The target is methylated-DNA--[protein]-cysteine S-methyltransferase from Acidithiobacillus.

Target sequence: MLNQALRWQLDRVTTPLGVMLLVSDAQNTLRALDWADSEARMLDRLRLLYGSDGVTLTSGTAPQPVRNGLEAYWAGDLNAVSAIPVETAGTAFQQAAWAWLRSIPPGETRSYQEQARGMERASAVRAVGRANGANPIGIVIPCHRVIGANGTLTGYAGGIERKRWLLRHEGGDF

Starting binder sequence: DESYRIFFELEEKLDNGDLSIEEVLAELRKRVPKEQFELYVKLMLEESKDSKDKRAVKAYRKALQ

Predicted complex (target, then binder):
């Protein structure tokens, strides 16, 4: 609510998918998960969400539960990320879409139409796609688990090859 | 700078179907500094490309000309 800049930490972690960026706040809550090859976009999104001077990032180590959960996820413990605390600004519709995504178990997928219906917004499939694309906390908010009704991957903010990898990692035939 | 509050206001209307992308852009041009308008459009363009939303890409690209 106030004019004070938020001071958050940025961690960089090597993963099978490249260097992962983790932004965490002073309460050890994950605020962003993105990729080094998309760092400018992540920074622009933070400026859009919190104001141009709203967030100051300093280099640091992500909270141990965040790092441990993701490390375990890469090693095959697919549910290890489900308890990672997350928080992000977003419209009411975005918040609903992202909350719904967290209900999709690893190894399962849903269509955009199924997500829209599950949100009781069956006519809003295009807005669902936009909200999923605006997800600032990849993997932990599992927008990669939503695909086209015919099984096509369609798109992914981290790149379609990362989406395919994540789905295969979770046991899918993609 | 209060542009982020205007971004949220207009994004809510876009999500609800009350405004089109073009209508949101017209309102932003009136209500935020040029640099903030360009930040918004640049980000939306990148996200639309990543999600393969061709109609949105066309609209946002035109806004940057």
């Amino acid at each position: 609510m106030l004019n004070q800049a938020l001071r958050w930490q940025l961690d960089r972690v090597t993963t099978p998918l490249g260097v992962m960026l983790l932004v965490s706040d002073a309460q050890n809550t994950l605020r962003a998960l993105d990729w080094a090859d998309s760092e400018a976009r992540m920074l622009d999104r933070l400026r859009l969400l919190y104001g141009s001077d709203g967030v100051t990032l300093t280099s640091g180590t992500a909270p141990q539960p965040v790092r441990n959960g993701l490390e375990a996820y890469w090693a095959g413990d697919l549910n290890a990320v489900s308890a990672i605390p997350v928080e992000t600004a977003g419209t009411a519709f975005q918040q609903a879409a992202w909350a719904w995504l967290r209900s999709i178990p690893p190894g399962e997928t849903r269509s955009y139409q199924e997500q829209a219906r599950g949100m009781e917004r069956a006519s809003a499939v295009r807005a669902v796609g936009r909200a999923n694309g605006a997800n600032p906390i990849g993997i932990v908010i599992p927008c990669h688990r939503v695909i086209g009704a015919n099984g096509t991957l369609t798109g992914y903010a981290g790149g379609i090859e990362r989406k395919r990898w994540l789905l295969r990692h979770e046991g899918g035939d993609f | 700078d209060e542009s982020y509050r205007i971004f949220f206001e207009l994004e809510e209307k876009l999500d609800n179907g009350d405004l089109s992308i073009e209508e949101v852009l017209a309102e932003l041009r009136k209500r935020v500094p040029k640099e903030q308008f360009e930040l918004y459009v640049k980000l939306m363009l990148e996200e639309s490309k990543d999600s393969k939303d061709k109609r949105a890409v066309k609209a946002y690209r035109k806004a940057l000309q």

Nothing here is measured in the laboratory: all structures and binding effects are computational predictions.

## Variant 1

The edit is E to K at binder position 47, where the glutamate in helix 3 forms a salt bridge with target R45 and rests against A134. This variant's predicted binding is far weaker than that of the parent, the best design so far. The lysine reaches target G133 and A134 but loses the bridge, and a positive charge probably suits R45 poorly.

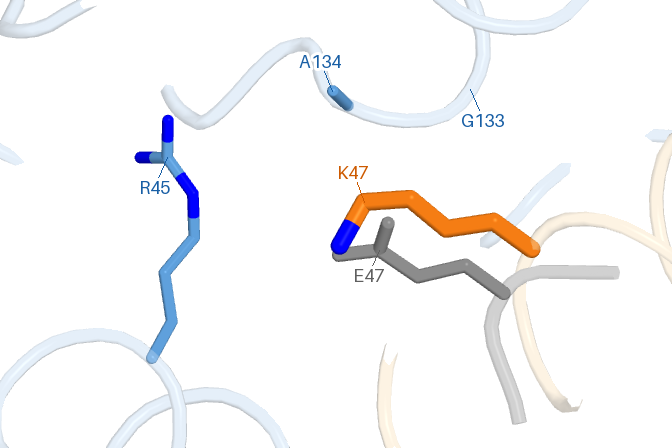
E to K at position 47 (old side chain gray, new orange), with target R45, G133 and A134 in blue. Throughout, dashed lines are the polar contacts of just the one model drawn; only those that persist from model to model count as bonds in the text.

## Variant 2

Y to R at position 4 replaces a helix 1 tyrosine lying against target G51. With this edit, the binder's hold is expected to tighten. The arginine hydrogen-bonds to the backbone of target L49 and contacts Y50, plausibly anchoring the helix better. This variant becomes the parent.

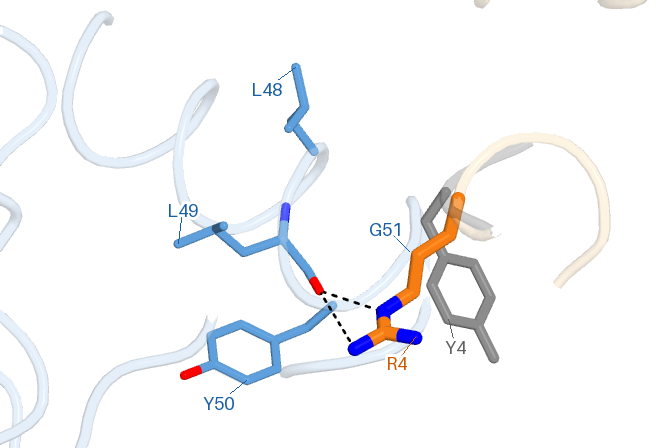
Y to R at position 4, with target L48, L49, Y50 and G51.

## Variant 3

E to L at position 12 changes a helix 1 residue that only grazes target T91. Compared with the parent, it is predicted to reduce affinity sharply. The leucine also grazes T91, and binder D15, N16 and L39 even gain interactions, so the contacts do not explain the loss.

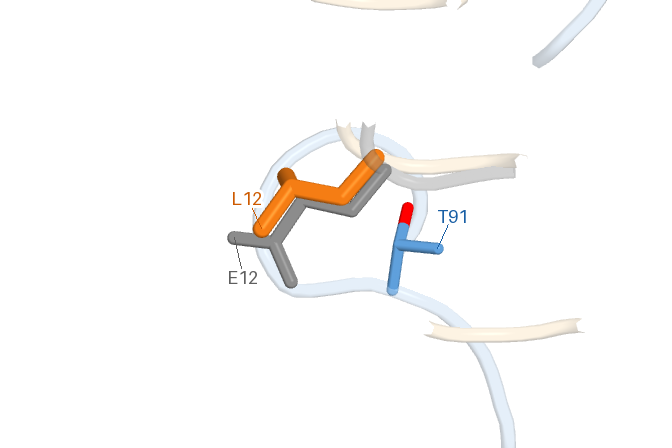
E to L at position 12, with target T91.

## Variant 4

E to L at position 46 accompanies S to Q at position 51. In helix 3, E46 leans on target R41 and S51 brushes G155. If both edits are made, predicted binding is much poorer. L46 still meets R41, while Q51 hydrogen-bonds to target Y112 and touches G129. Elsewhere, contacts come and go, with binder Q36 losing its hydrogen bond to target S52. Neither edit can be blamed alone.

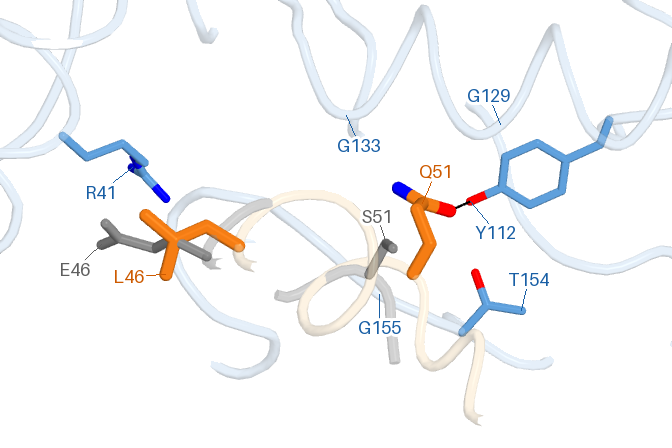
E to L at position 46 and S to Q at position 51, with target R41, Y112, G129 and G155.

## Variant 5

D to N at position 50 alters a helix 3 aspartate that pairs with target R41, bonds backbone to backbone with Y156 and touches A157. Modelled binding is on par with the parent's. Of these contacts, only the salt bridge disappears, suggesting that it contributes little. The parent stays.

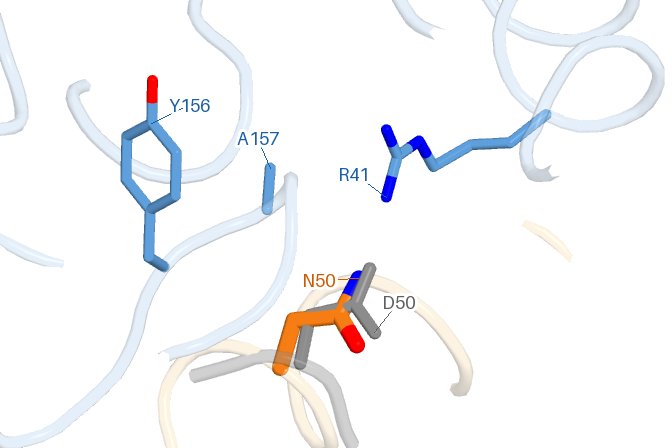
D to N at position 50, with target R41, Y156 and A157.

## Variant 6

The edits are K to A at position 52, in a loop skimming target T154 and G155, and R to A at position 55, in helix 4 at the fringe of target R126. With both present, the binder's grip is expected to hold. A52 still skims T154 and A55 has no lasting contact, so both long side chains seem dispensable. The parent is kept.

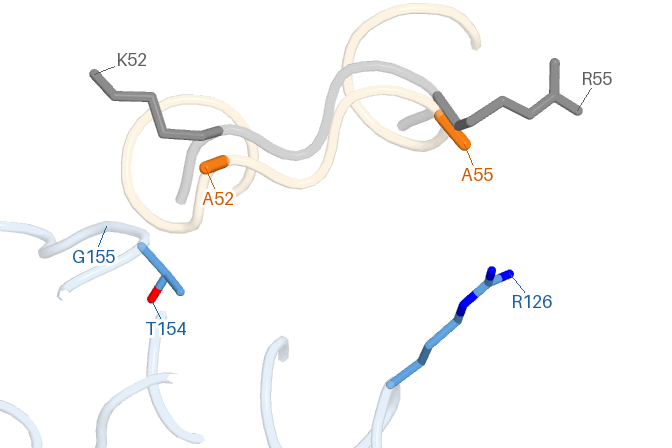
K to A at position 52 and R to A at position 55, with target R126, T154 and G155.

## Variant 7

L to F at position 43 replaces a helix 3 leucine nestled against target D44, R45 and L48. This is predicted to lower affinity greatly. The ring touches R45 and L48 but not D44, and binder E47 loses its bridge to R45. The extra bulk probably disrupts that pairing.

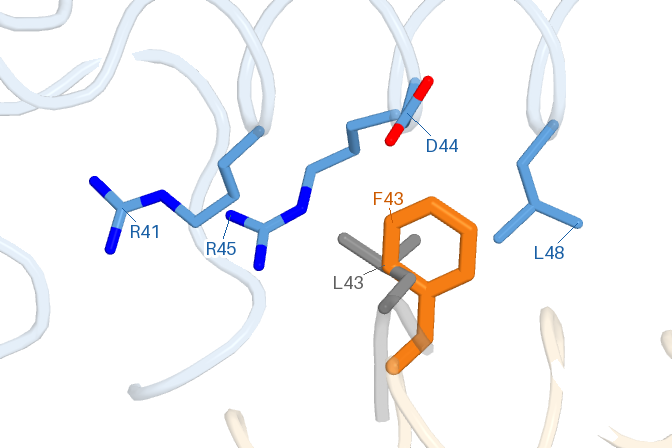
L to F at position 43, with target R41, D44, R45 and L48.

## Variant 8

D to E at position 15 comes with K to R at position 42. D15, in helix 1, hydrogen-bonds to target T91 and contacts F93; K42, in helix 3, bridges to target D44. With both edits, computed binding is better.

E15 keeps those contacts and adds packing against T91, while R42 retains the bridge despite nearing positively charged target R47. Binder E11 gains a salt bridge to target R130, although L14 loses its backbone hydrogen bond there. A closer fit around T91 may help, but the edits' contributions cannot be separated. Both enter the new parent.

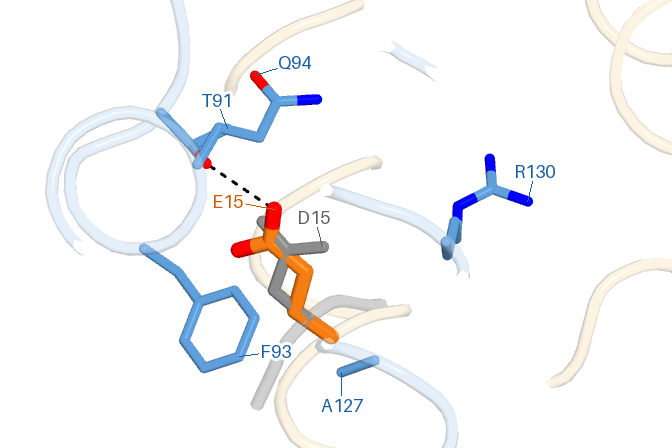
D to E at position 15, with target T91, F93, Q94, A127 and R130.

## Variant 9

S to G at position 51 removes a side chain at the edge of target G155. Predicted binding matches the parent's. Glycine keeps a faint contact, so the serine hydroxyl appears unnecessary. The edit is not retained.

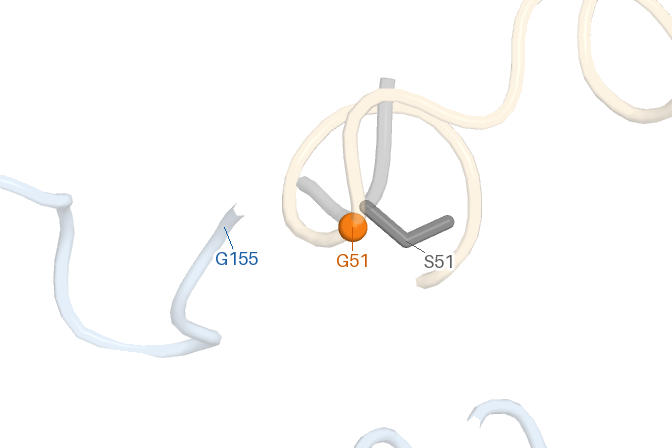
S to G at position 51, with target G155.

## Variant 10

The edits, both in helix 1, are F to Y at position 8 and N to T at position 16. F8 lies against target L49 and G90, while N16 grazes R121. Together they are expected to leave the hold about the same. Y8 keeps the packing, reaches T91 and hydrogen-bonds to the L49 and G90 backbones; T16 makes no stable contact. The new bonds may merely replace bonds to water. The parent stands.

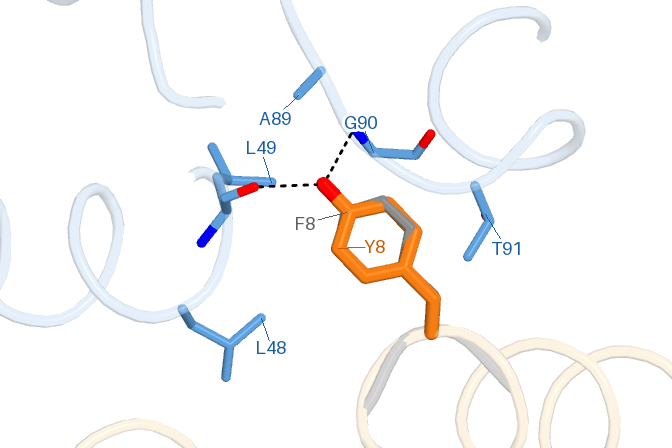
F to Y at position 8, with target L48, L49, A89, G90 and T91.

## Variant 11

P to S at position 33, a loop site without steady target contact, joins D to N at position 50, where the aspartate engages target R41, Y156 and A157. The pair is predicted to preserve affinity. S33 stays clear, while N50 loses the R41 bridge and gains a possibly compensating hydrogen bond to the A157 backbone. Neither edit is carried forward.

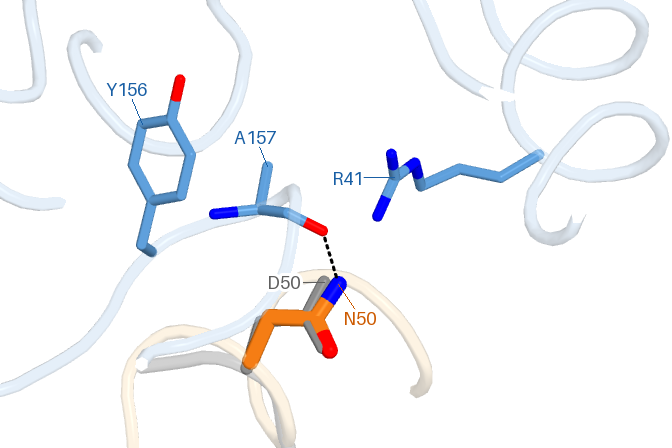
D to N at position 50, with target R41, Y156 and A157.

## Variant 12

E to K at position 15 is paired with R to K at position 42. E15 contacts target T91 and F93, and R42 bridges to D44. If both are made, predicted binding is far poorer. K42 keeps its bridge, but K15 leaves T91 and sits against F93 and A127, near positive target R121. Binder E11 and L14 lose hold of target R130. Since earlier parents carried K42, the charge reversal is the likelier cause.

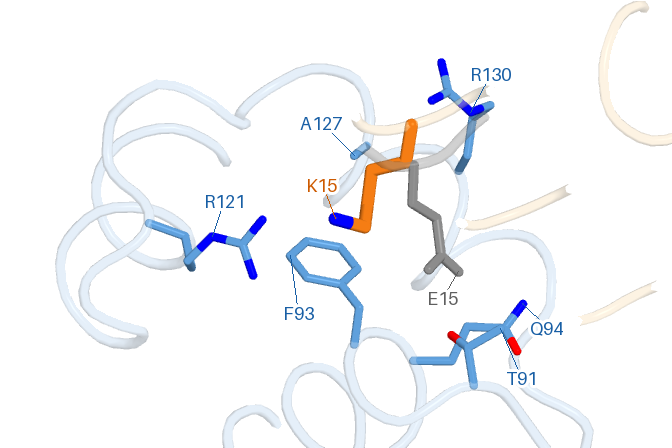
E to K at position 15, with target T91, F93, R121, A127 and R130.

## Variant 13

F to L at position 8 comes with E to Q at position 11. F8 covers target L49 and G90; E11, also in helix 1, touches T91 and bridges to R130. Modelled binding is much weaker than the parent's. L8 contacts G90 and T91 but not L49, and neutral Q11 keeps only T91. Binder L14, Y40 and Y60 also lose R130. The missing ring, the missing charge or both could be responsible.

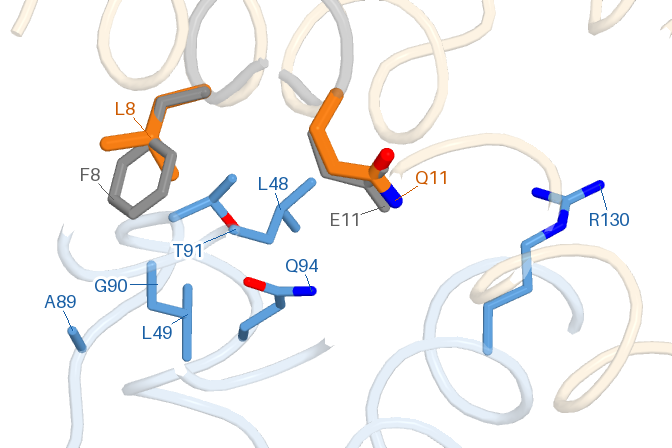
F to L at position 8 and E to Q at position 11, with target L49, G90, T91 and R130.

## Variant 14

D to N at position 50 now appears alone on the current parent, whose aspartate engages target R41, Y156 and A157. The binder's grip is expected to hold. Asparagine again trades the salt bridge for a bond to the A157 backbone and keeps the backbone bond to Y156, so charge seems optional here. The parent is unchanged.

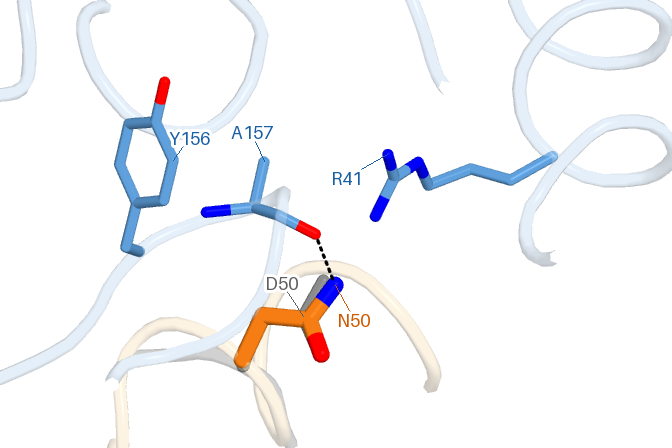
D to N at position 50, with target R41, Y156 and A157.

## Variant 15

F to D at position 7 replaces a helix 1 ring resting on target L48. It is predicted to cut affinity steeply. The aspartate finds no steady partner, the binder shifts, and its R4 loses target L49 and Y50. Binder I6 now touches L48, but a small charged group is probably a poor substitute for the ring on this hydrophobic surface.

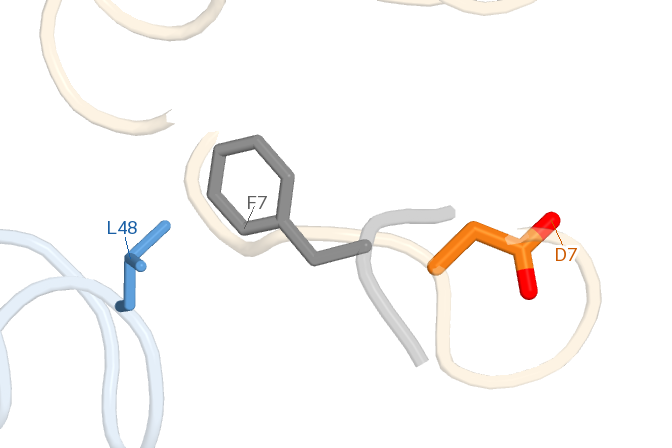
F to D at position 7, with target L48.

## Variant 16

E to R at position 15 accompanies E to I at position 46. E15 engages target T91 and F93, and E46 leans on R41. With both edits, computed binding is much poorer. I46 still meets R41, but R15 abandons T91 for F93 and A127, and binder L14 and Y40 lose target R130. The resemblance to variant 12 implicates positive charge at position 15, though I46 may contribute.

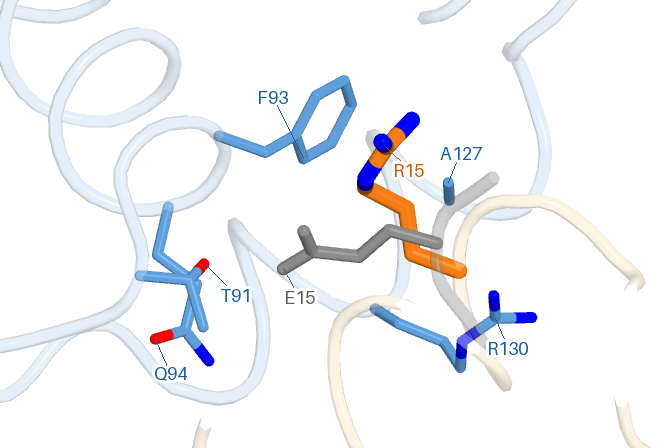
E to R at position 15, with target T91, F93, Q94, A127 and R130.

## What the predictions favor

The best design is variant 8, carrying Y to R at position 4, D to E at position 15 and K to R at position 42. It is predicted to bind far better than the starting binder, with a confidently modelled interface.

Final sequence: DESRRIFFELEEKLENGDLSIEEVLAELRKRVPKEQFELYVRLMLEESKDSKDKRAVKAYRKALQ

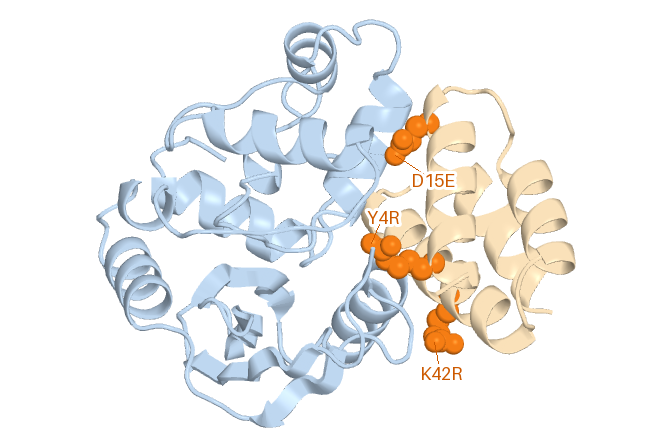
The final complex, with the target pale blue, the binder pale orange and side chains differing from the start as orange spheres.

Binder helices 1 and 3 carry most of the interface. The predictions favor hydrophobic cover for target L48 and L49: phenylalanine at binder position 7, an aromatic ring at 8 and leucine at 43. Arginine at 4 adds a bond to the target backbone. They also favor glutamate at 47 opposite target R45, glutamate at 12 for unclear reasons and, on evidence from paired edits, glutamates at 11 and 15 near target T91 and R130. Either arginine or lysine at 42 pairs with target D44.

Binder positions 50, 51, 52 and 55 tolerate asparagine, glycine, alanine and alanine, respectively. The predictions argue against positive charge at 47 and probably 15, aspartate at 7, leucine at 12 and a bulky ring at 43.